Design review of a minibinder against a PTS glucose-subfamily IIA component

The binder covers a surface of the IIA component of a glucose-subfamily phosphotransferase system (PTS) where nonpolar side chains and histidines lie among acidic residues. The binder has 72 residues and makes most of its contacts through its second and fourth helices.

Target sequence: MNTQDNINEQNQQSVILKAVVDGDIIPIDDVEDAIFSERMIGDGYGIIPKSSIIYSPVEGMISEVAVTKHAYYIELDSGYKILIHIGENTVLLNGEGFSTQVEKGDHITVGEQLGKVDLDFLKEKGYDVTISVIFLFDKSLSLEVDVHPQTDATAMDTIACQVTYQKAEPLN

Starting binder sequence: MLSKEEFIELLKTADEYDLLEIARMMIEQGIPLEEIKEIHEKVLDERGEEEETRDFIFEKIDMLYEYFERKR

Predicted structure:
């Protein structure tokens, strides 16, 4: 009888990522930003937000908050990371339109608030507001993401995608 | 639209995604690939970034450059 979960049946694990805001879930291919749509750093989903509060789709540790508060990196217990990135070119806003109470090193749970974005302000300034939720690539990682596109998703209720991943285990 | 000095300032505190987004902005302004890499390398060296991190970033800068070259 095999008792090792992460080496049973080919060392696969999975995680469900729910919608981080209210809005329209789109395939990553439809995100305008080529860094995301061409899967240059990871795979995940896009969401066109209809609400301003952004929630964490995972439990983990905040490993980085962008200086201008437009992005959050969350490290899972596995050591892999999730990126939640708001818009495109939004680093140029120098923090205007964003706010947060979380910091690097904070523990976060599923459904906990990461931050806020002023959607009307970004749109008025001509910025794309699409949020990208990305499971980041790692050298030891095989990653598959199954996105569930849907209009009018509800934050922390609607399943946005299922991530299947496989990592190498240390041999003992 | 941004000067090279302004790009350098953004790179000093850039996270992993922003390092690539800034490179894309530089590509879109017509800054040559070799110069983009020189600027990124200098800033990453000054930040004390590990060689593995730098290799990853430069690989992705190459991918970005090829993407925009192929779109033309």
């Amino acid at each position: 009888m095999n008792t090792q979960d992460n080496i049973n049946e080919q060392n696969q694990q999975s995680v469900i990522l729910k919608a981080v805001v209210d809005g329209d879930i789109i395939p990553i291919d439809d995100v305008e930003d080529a860094i995301f749509s061409e899967r240059m750093i990871g795979d995940g989903y896009g969401i066109i937000p209809k609400s301003s509060i952004i929630y964490s789709p995972v439990e983990g540790m905040i490993s980085e908050v962008a200086v201008t508060k437009h992005a959050y990196y969350i490290e899972l217990d596995s050591g892999y990371k999730i990126l939640i990135h708001i818009g495109e070119n939004t680093v140029l806003l120098n923090g205007e339109g964003f706010s947060t109470q979380v910091e690097k090193g904070d523990h976060i749970t599923v459904g906990e608030q990461l931050g806020k974005v002023d959607l009307d302000f970004l749109k008025e300034k001509g910025y794309d507001v699409t949020i990208s939720v990305i499971f980041l690539f790692d050298k030891s990682l095989s990653l598959e993401v199954d996105v569930h596109p849907q209009t009018d998703a509800t934050a922390m209720d609607t399943i946005a995608c299922q991530v299947t991943y496989q990592k190498a285990e240390p041999l003992n | 639209m941004l000067s090279k000095e302004e790009f350098i300032e953004l790179l000093k505190t850039a996270d992993e995604y922003d390092l690539l987004e800034i490179a894309r902005m530089m590509i879109e302004q017509g800054i040559p690939l070799e110069e983009i890499k020189e600027i990124h390398e200098k800033v990453l060296d000054e930040r004390g970034e590990e060689e593995e991190t730098r290799d990853f970033i430069f690989e992705k800068i190459d991918m970005l450059y090829e993407y925009f070259e192929r779109k033309r």

All structures here are computed, so read every effect on binding as a prediction, not a measurement. Each trial alters the parent sequence, meaning the best design so far. Changes are always in the binder, and target residues are identified as such.

Trial 1 makes Leu20→Asp in helix 2 and Met63→Val in helix 4, where the old residues rest on target Ile35 and Met40, respectively. The design ranks worse. Asp20 still meets Ile35, but Val63 loses contact, and binder Phe56 and Leu64 also lose their packing. A charge against a nonpolar surface and a shortened side chain are both plausible costs.

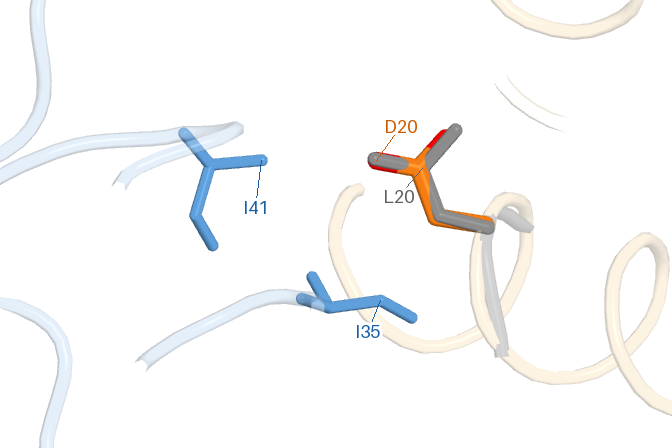
Leu20→Asp beside target Ile35 and Ile41, with the old side chain gray, the new one orange and the target's residues blue. Dashes in these pictures mark polar contacts in a single prediction; the description keeps to bonds found in a majority of the models.

Trial 2 combines Phe56→Tyr and Tyr67→Gln in helix 4. Phe56 lies against target Ile41, and Tyr67 across target Ala34, Glu38 and Met40. The ranking is about the same, so the parent sequence stays. Tyr56 only grazes the target, while Gln67 keeps to Glu38 and forms a hydrogen bond that may offset the lost packing.

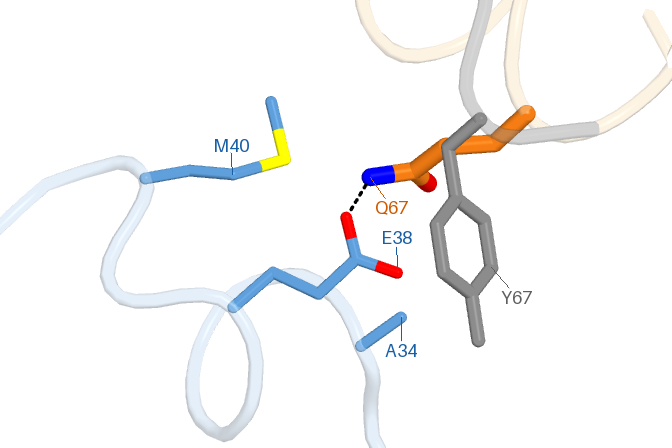
Tyr67→Gln with target Ala34, Glu38 and Met40.

Trial 3 makes Asp15→Ala and Glu16→Ala where a loop enters helix 2. Asp15 hydrogen-bonds to target Tyr73 near the like charge of target Glu64, while Glu16 hardly reaches the surface. The modelled interaction is essentially unchanged. Ala15 sits against target Ala66 and Tyr73, and Ala16 remains marginal. Relief from repulsion may balance the missing hydrogen bond.

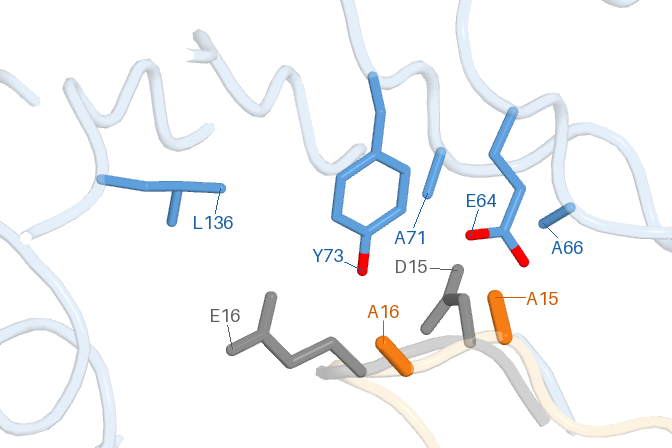
Asp15→Ala and Glu16→Ala near target Glu64, Ala66 and Tyr73.

Trial 4 pairs Glu21→Arg in helix 2 with Leu64→Val in helix 4. Glu21 hydrogen-bonds to the backbone of target Asn89, close to target Asp33, and Leu64 covers target Ile35 and Met40. The pair is expected to hurt. Arg21 leans on Ile35, giving up the backbone bond without gaining a salt bridge, and Val64 scarcely reaches its partners. Either loss could be responsible.

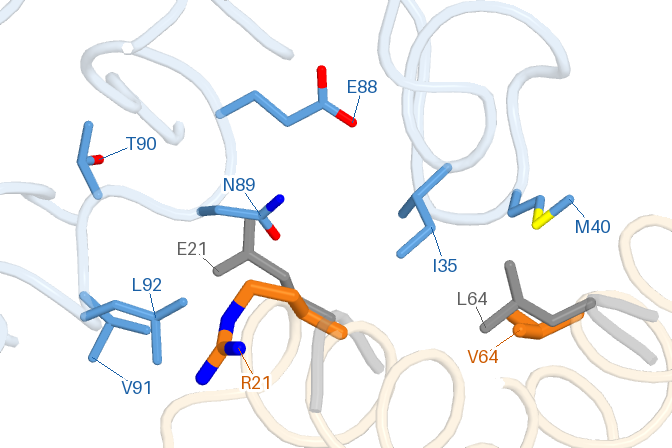
Glu21→Arg and Leu64→Val with target Ile35, Met40, Glu88 and Asn89.

Trial 5 introduces Tyr17→Phe and Asp18→Ser in helix 2. Tyr17 sits among target Ile35, Phe36, Ile41 and His85, hydrogen-bonding to target Asp33 and, through its backbone, to target Tyr73. Asp18 bonds to target His70 and touches target Val91. This design scores above the parent sequence and replaces it. Phe17 gives up Asp33 but reaches target Leu83, Ser18 keeps the His70 bond, and binder Glu21 gains one to His85. Removing a hydroxyl from a largely nonpolar pocket may help, as may shedding a charge near an acidic target.

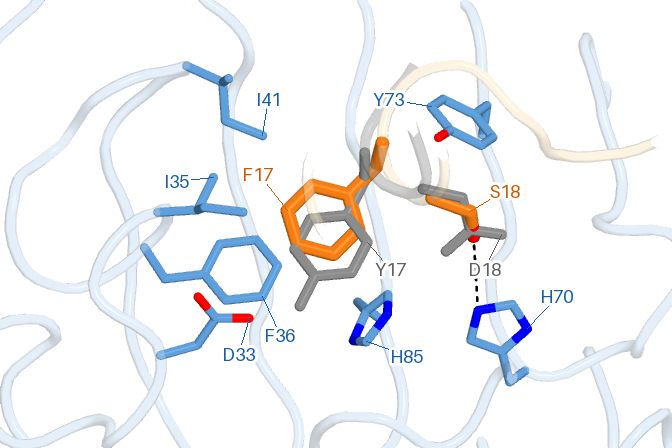
Tyr17→Phe and Asp18→Ser with target Asp33, Phe36, His70 and His85.

Trial 6 tests Met63→Trp and Tyr67→Arg in helix 4. Both old residues touch target Met40, and Tyr67 also covers target Ala34 and Glu38. The variant underperforms in silico. Trp63 lies on Glu38 and Met40, while Arg67 trades the ring's packing for a salt bridge to Glu38. Such an exposed charge pair may be worth little, or the tryptophan may fit poorly.

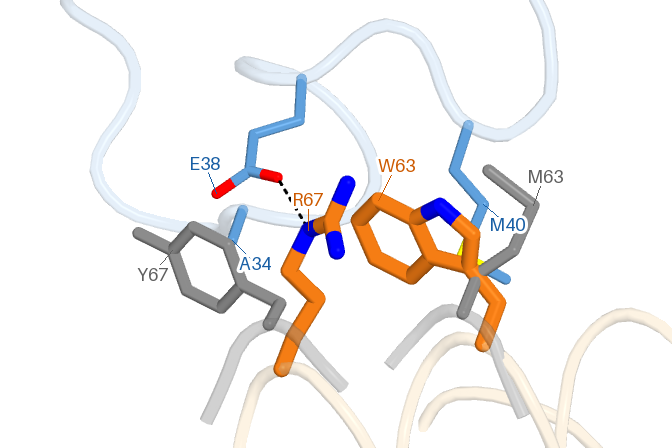
Tyr67→Arg and Met63→Trp with target Ala34, Glu38 and Met40.

Trial 7 makes Asp15→Met in the loop and Tyr67→Phe in helix 4. Asp15 now touches target Ala66 as well as bonding to target Tyr73, and Tyr67 spans target Ala34, Glu38 and Met40. The modelled interaction gets weaker. Phe67 keeps the same partners, while Met15 drops the hydrogen bond and spreads onto target Glu64 and Ala71. Binder Ser18 loses target His70 and binder Glu21 switches partners, suggesting that bulk in the loop disturbs helix 2.

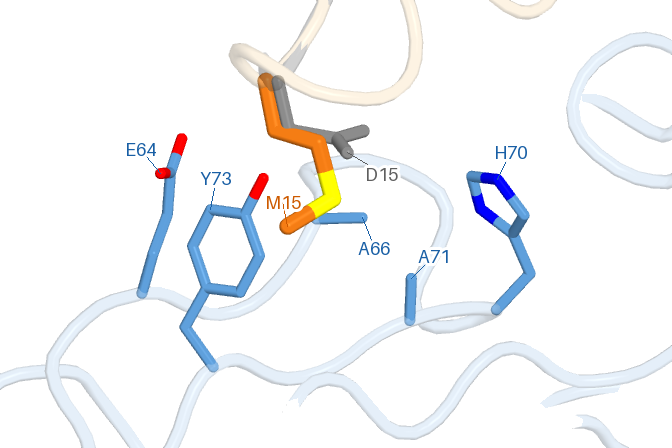
Asp15→Met among target Glu64, Ala66, Ala71 and Tyr73.

Trial 8 combines Leu2→Ala, in the N-terminal loop, with Arg24→Gln in helix 2. Leu2 touches target Leu92, while Arg24 forms salt bridges with target Asp33 and Glu88 and a hydrogen bond with target Asn89. The design ranks level with the parent sequence and is not kept. Gln24 bonds to Asp33 and meets target Ile35, and binder Leu10 reaches Leu92 as Ala2 withdraws. These substitute contacts may explain the tolerance.

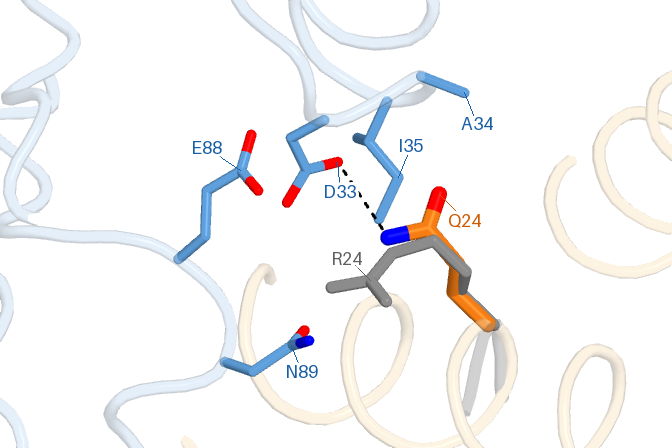
Arg24→Gln near target Asp33, Ile35, Glu88 and Asn89.

Trial 9 makes Lys60→Ala and Tyr67→His in helix 4. Lys60 lies along target Met40 and hydrogen-bonds to its backbone, and Tyr67 covers target Ala34, Glu38 and Met40. The result scores below the parent sequence. His67 retains the tyrosine's partners, but Ala60 makes no lasting contact, so losing the lysine is the likelier cause.

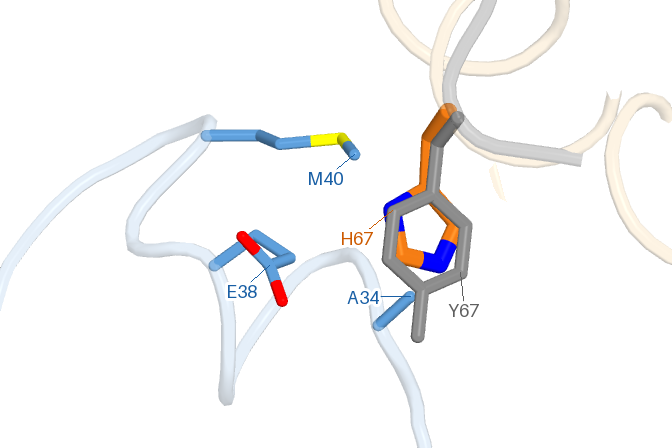
Tyr67→His with target Ala34, Glu38 and Met40.

Trial 10 introduces Phe17→Val and Met25→Ile in helix 2. Phe17 occupies the pocket formed by target Ile35, Phe36, Ile41, Leu83 and His85, while Met25 rests on target Asn89 and Leu92. The design ranks better and becomes the parent sequence. Val17 leaves Ile35 and His85, holds the rest of the pocket and packs against target Tyr73, and Ile25 keeps the methionine's partners. Binder Glu21 adds hydrogen bonds to target His70 and the backbone of target Thr90. The smaller residue at 17 may let the helix settle more favorably, though neither change is tested alone.

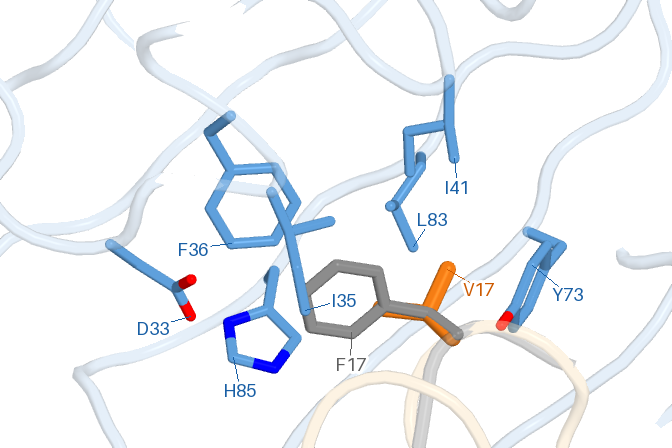
Phe17→Val among target Phe36, Ile41, Tyr73, Leu83 and His85.

Trial 11 tests Leu20→Ile in helix 2 and Asp45→Thr in helix 3. Leu20 now only brushes target Ile35 and Ile41, and Asp45 has no stable contact. The pair is expected to make little difference and is not carried forward. Ile20 rests on Ile35 and Thr45 stays off the target, consistent with one conservative change and one remote one.

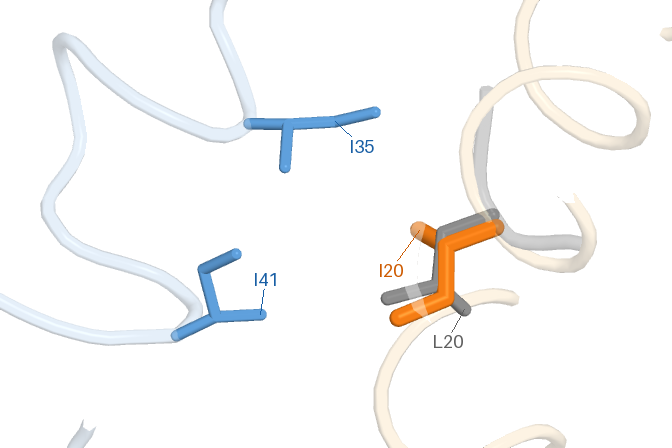
Leu20→Ile beside target Ile35 and Ile41.

Trial 12 pairs Val17→Thr in helix 2 with Lys60→Phe in helix 4. Val17 contacts target Phe36, Ile41, Tyr73 and Leu83, and Lys60 bonds to the backbone of target Met40. The modelled interaction weakens. Thr17 gains a hydrogen bond to Tyr73 but loses Ile41, while Phe60 exchanges the backbone bond for packing on target Ile35, Met40 and Ile41. Each change plausibly puts the wrong polarity at its site.

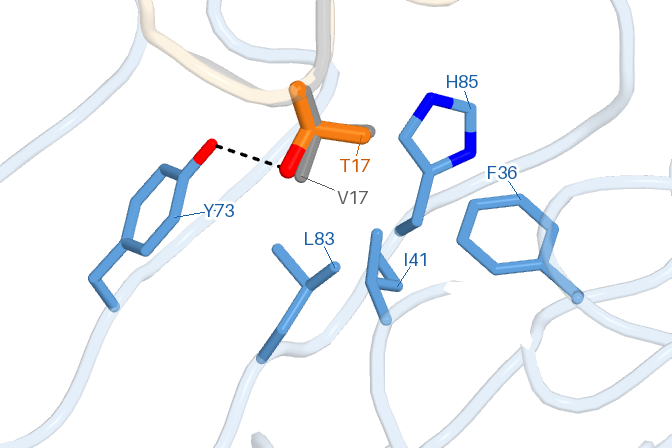
Val17→Thr with target Phe36, Ile41, Tyr73 and Leu83.

Trial 13 makes Ser18→Asp in helix 2 and Tyr67→Arg in helix 4. Ser18 bonds to target His70, and Tyr67 now touches target Ala34 and Glu38. The variant ranks worse. Arg67 keeps those partners and adds a salt bridge to Glu38. Asp18 bonds to His70, but binder Glu21 no longer does, hinting that the acids compete for the histidine.

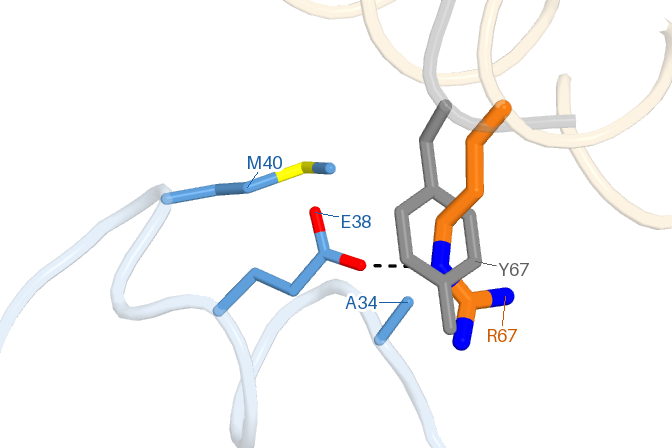
Tyr67→Arg near target Ala34, Glu38 and Met40.

Trial 14 combines Leu20→Asn in helix 2 with Leu64→Phe in helix 4. Leu20 skims target Ile35 and Ile41, while Leu64 lies on target Ile35 and Met40. These changes are expected to hurt. Both new residues keep the old partners, but binder Val17 loses Ile41 and binder Glu21 loses target Thr90. A polar group or a bulkier ring at this nonpolar patch may shift helix 2.

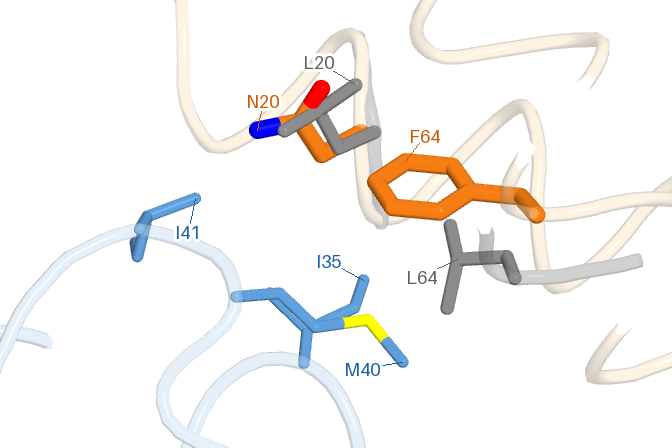
Leu64→Phe and Leu20→Asn with target Ile35, Met40 and Ile41.

Trial 15 makes Asp15→Trp in the loop and Glu52→Asn in helix 4. Asp15 contacts target Ala66 and Tyr73, and Glu52 forms a salt bridge with target Lys139. In silico, the design underperforms the parent sequence. Trp15 touches only target Glu64, and Asn52 falls out of contact. The missing salt bridge may matter, and since alanine is tolerated at 15 while methionine also features in a weaker design, size may matter too.

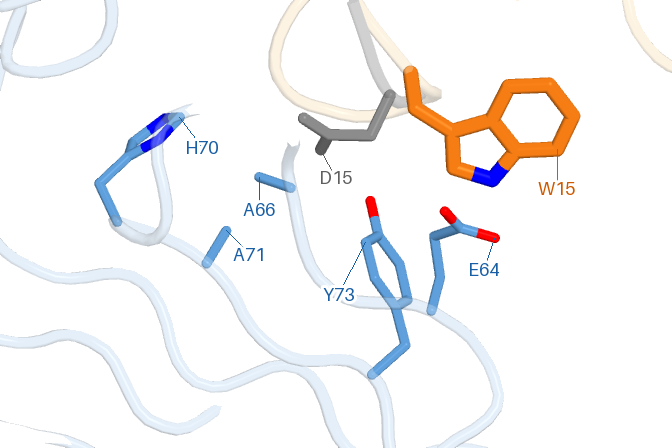
Asp15→Trp near target Glu64, Ala66 and Tyr73.

Trial 16 tests Ile25→Gln in helix 2 and Tyr67→Asn in helix 4. Ile25 rests on target Asn89 and Leu92, and Tyr67 on target Ala34 and Glu38. The variant scores below the parent sequence. Gln25 keeps only Leu92, and Asn67 only a hydrogen bond to Glu38. A similar bond from glutamine is tolerated in trial 2, so the cause may be asparagine's shorter reach or the added polarity at 25.

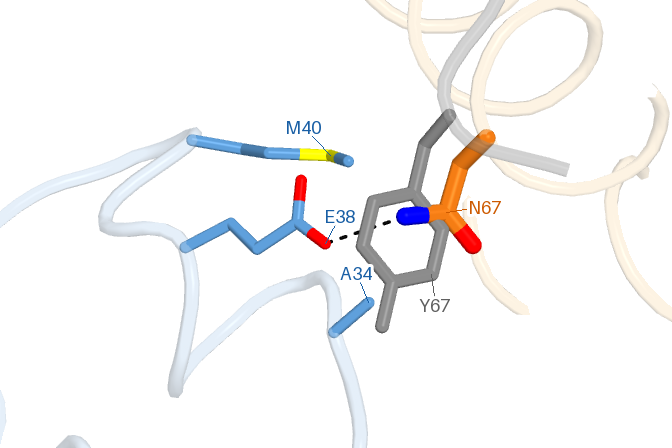
Tyr67→Asn with target Ala34, Glu38 and Met40.

Trial 17 makes Glu21→Tyr and Ile25→Val in helix 2. Glu21 hydrogen-bonds to target His70 and His85 and the backbones of target Asn89 and Thr90, while Ile25 covers Asn89 and target Leu92. The design ranks far worse. Tyr21 bonds to target Asp33 and packs widely, including on target Phe36 and His85, but the glutamate's network is gone, and Val25 hardly reaches its partners. Losing that network is probably the main cost.

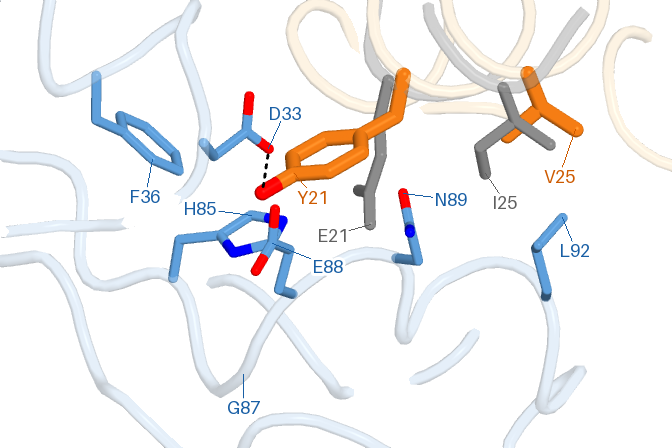
Glu21→Tyr and Ile25→Val with target Asp33, His85, Asn89 and Leu92.

The best design is that of trial 10, which carries Tyr17→Val, Asp18→Ser and Met25→Ile relative to the start. It ranks better than the starting binder, and its interface is predicted with confidence.

Final binder sequence: MLSKEEFIELLKTADEVSLLEIARIMIEQGIPLEEIKEIHEKVLDERGEEEETRDFIFEKIDMLYEYFERKR

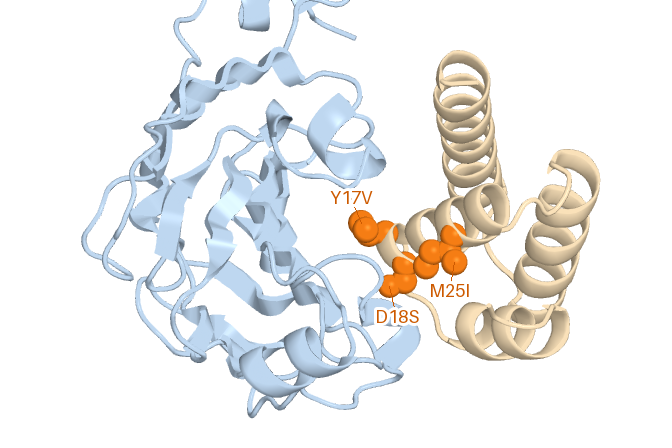
The final complex, with the target pale blue, the binder pale orange and side chains that differ from the start as orange spheres.

Because every trial changes two residues, preferences at single positions are inferences. On helix 2, the predictions favor a compact nonpolar residue at 17 against target Phe36, Ile41 and Leu83, serine at 18 beside target His70, and isoleucine at 25 on target Leu92. They favor glutamate at 21, bonded to target His70, His85 and the nearby backbone, despite the like charge of target Asp33. Leucine or isoleucine suits 20.

On helix 4, they favor lysine at 60 for the backbone of target Met40, with methionine at 63 and leucine at 64 on the patch of target Met40 and Ile35. Glu52 and Tyr67 are reasonable to keep, while positions 2, 16, 24, 45 and 56 appear more forgiving. The predictions discourage bulk at 15, polar residues at 17, 20 and 25, arginine at 67 and, most of all, trading the hydrogen bonds of Glu21 for extra packing.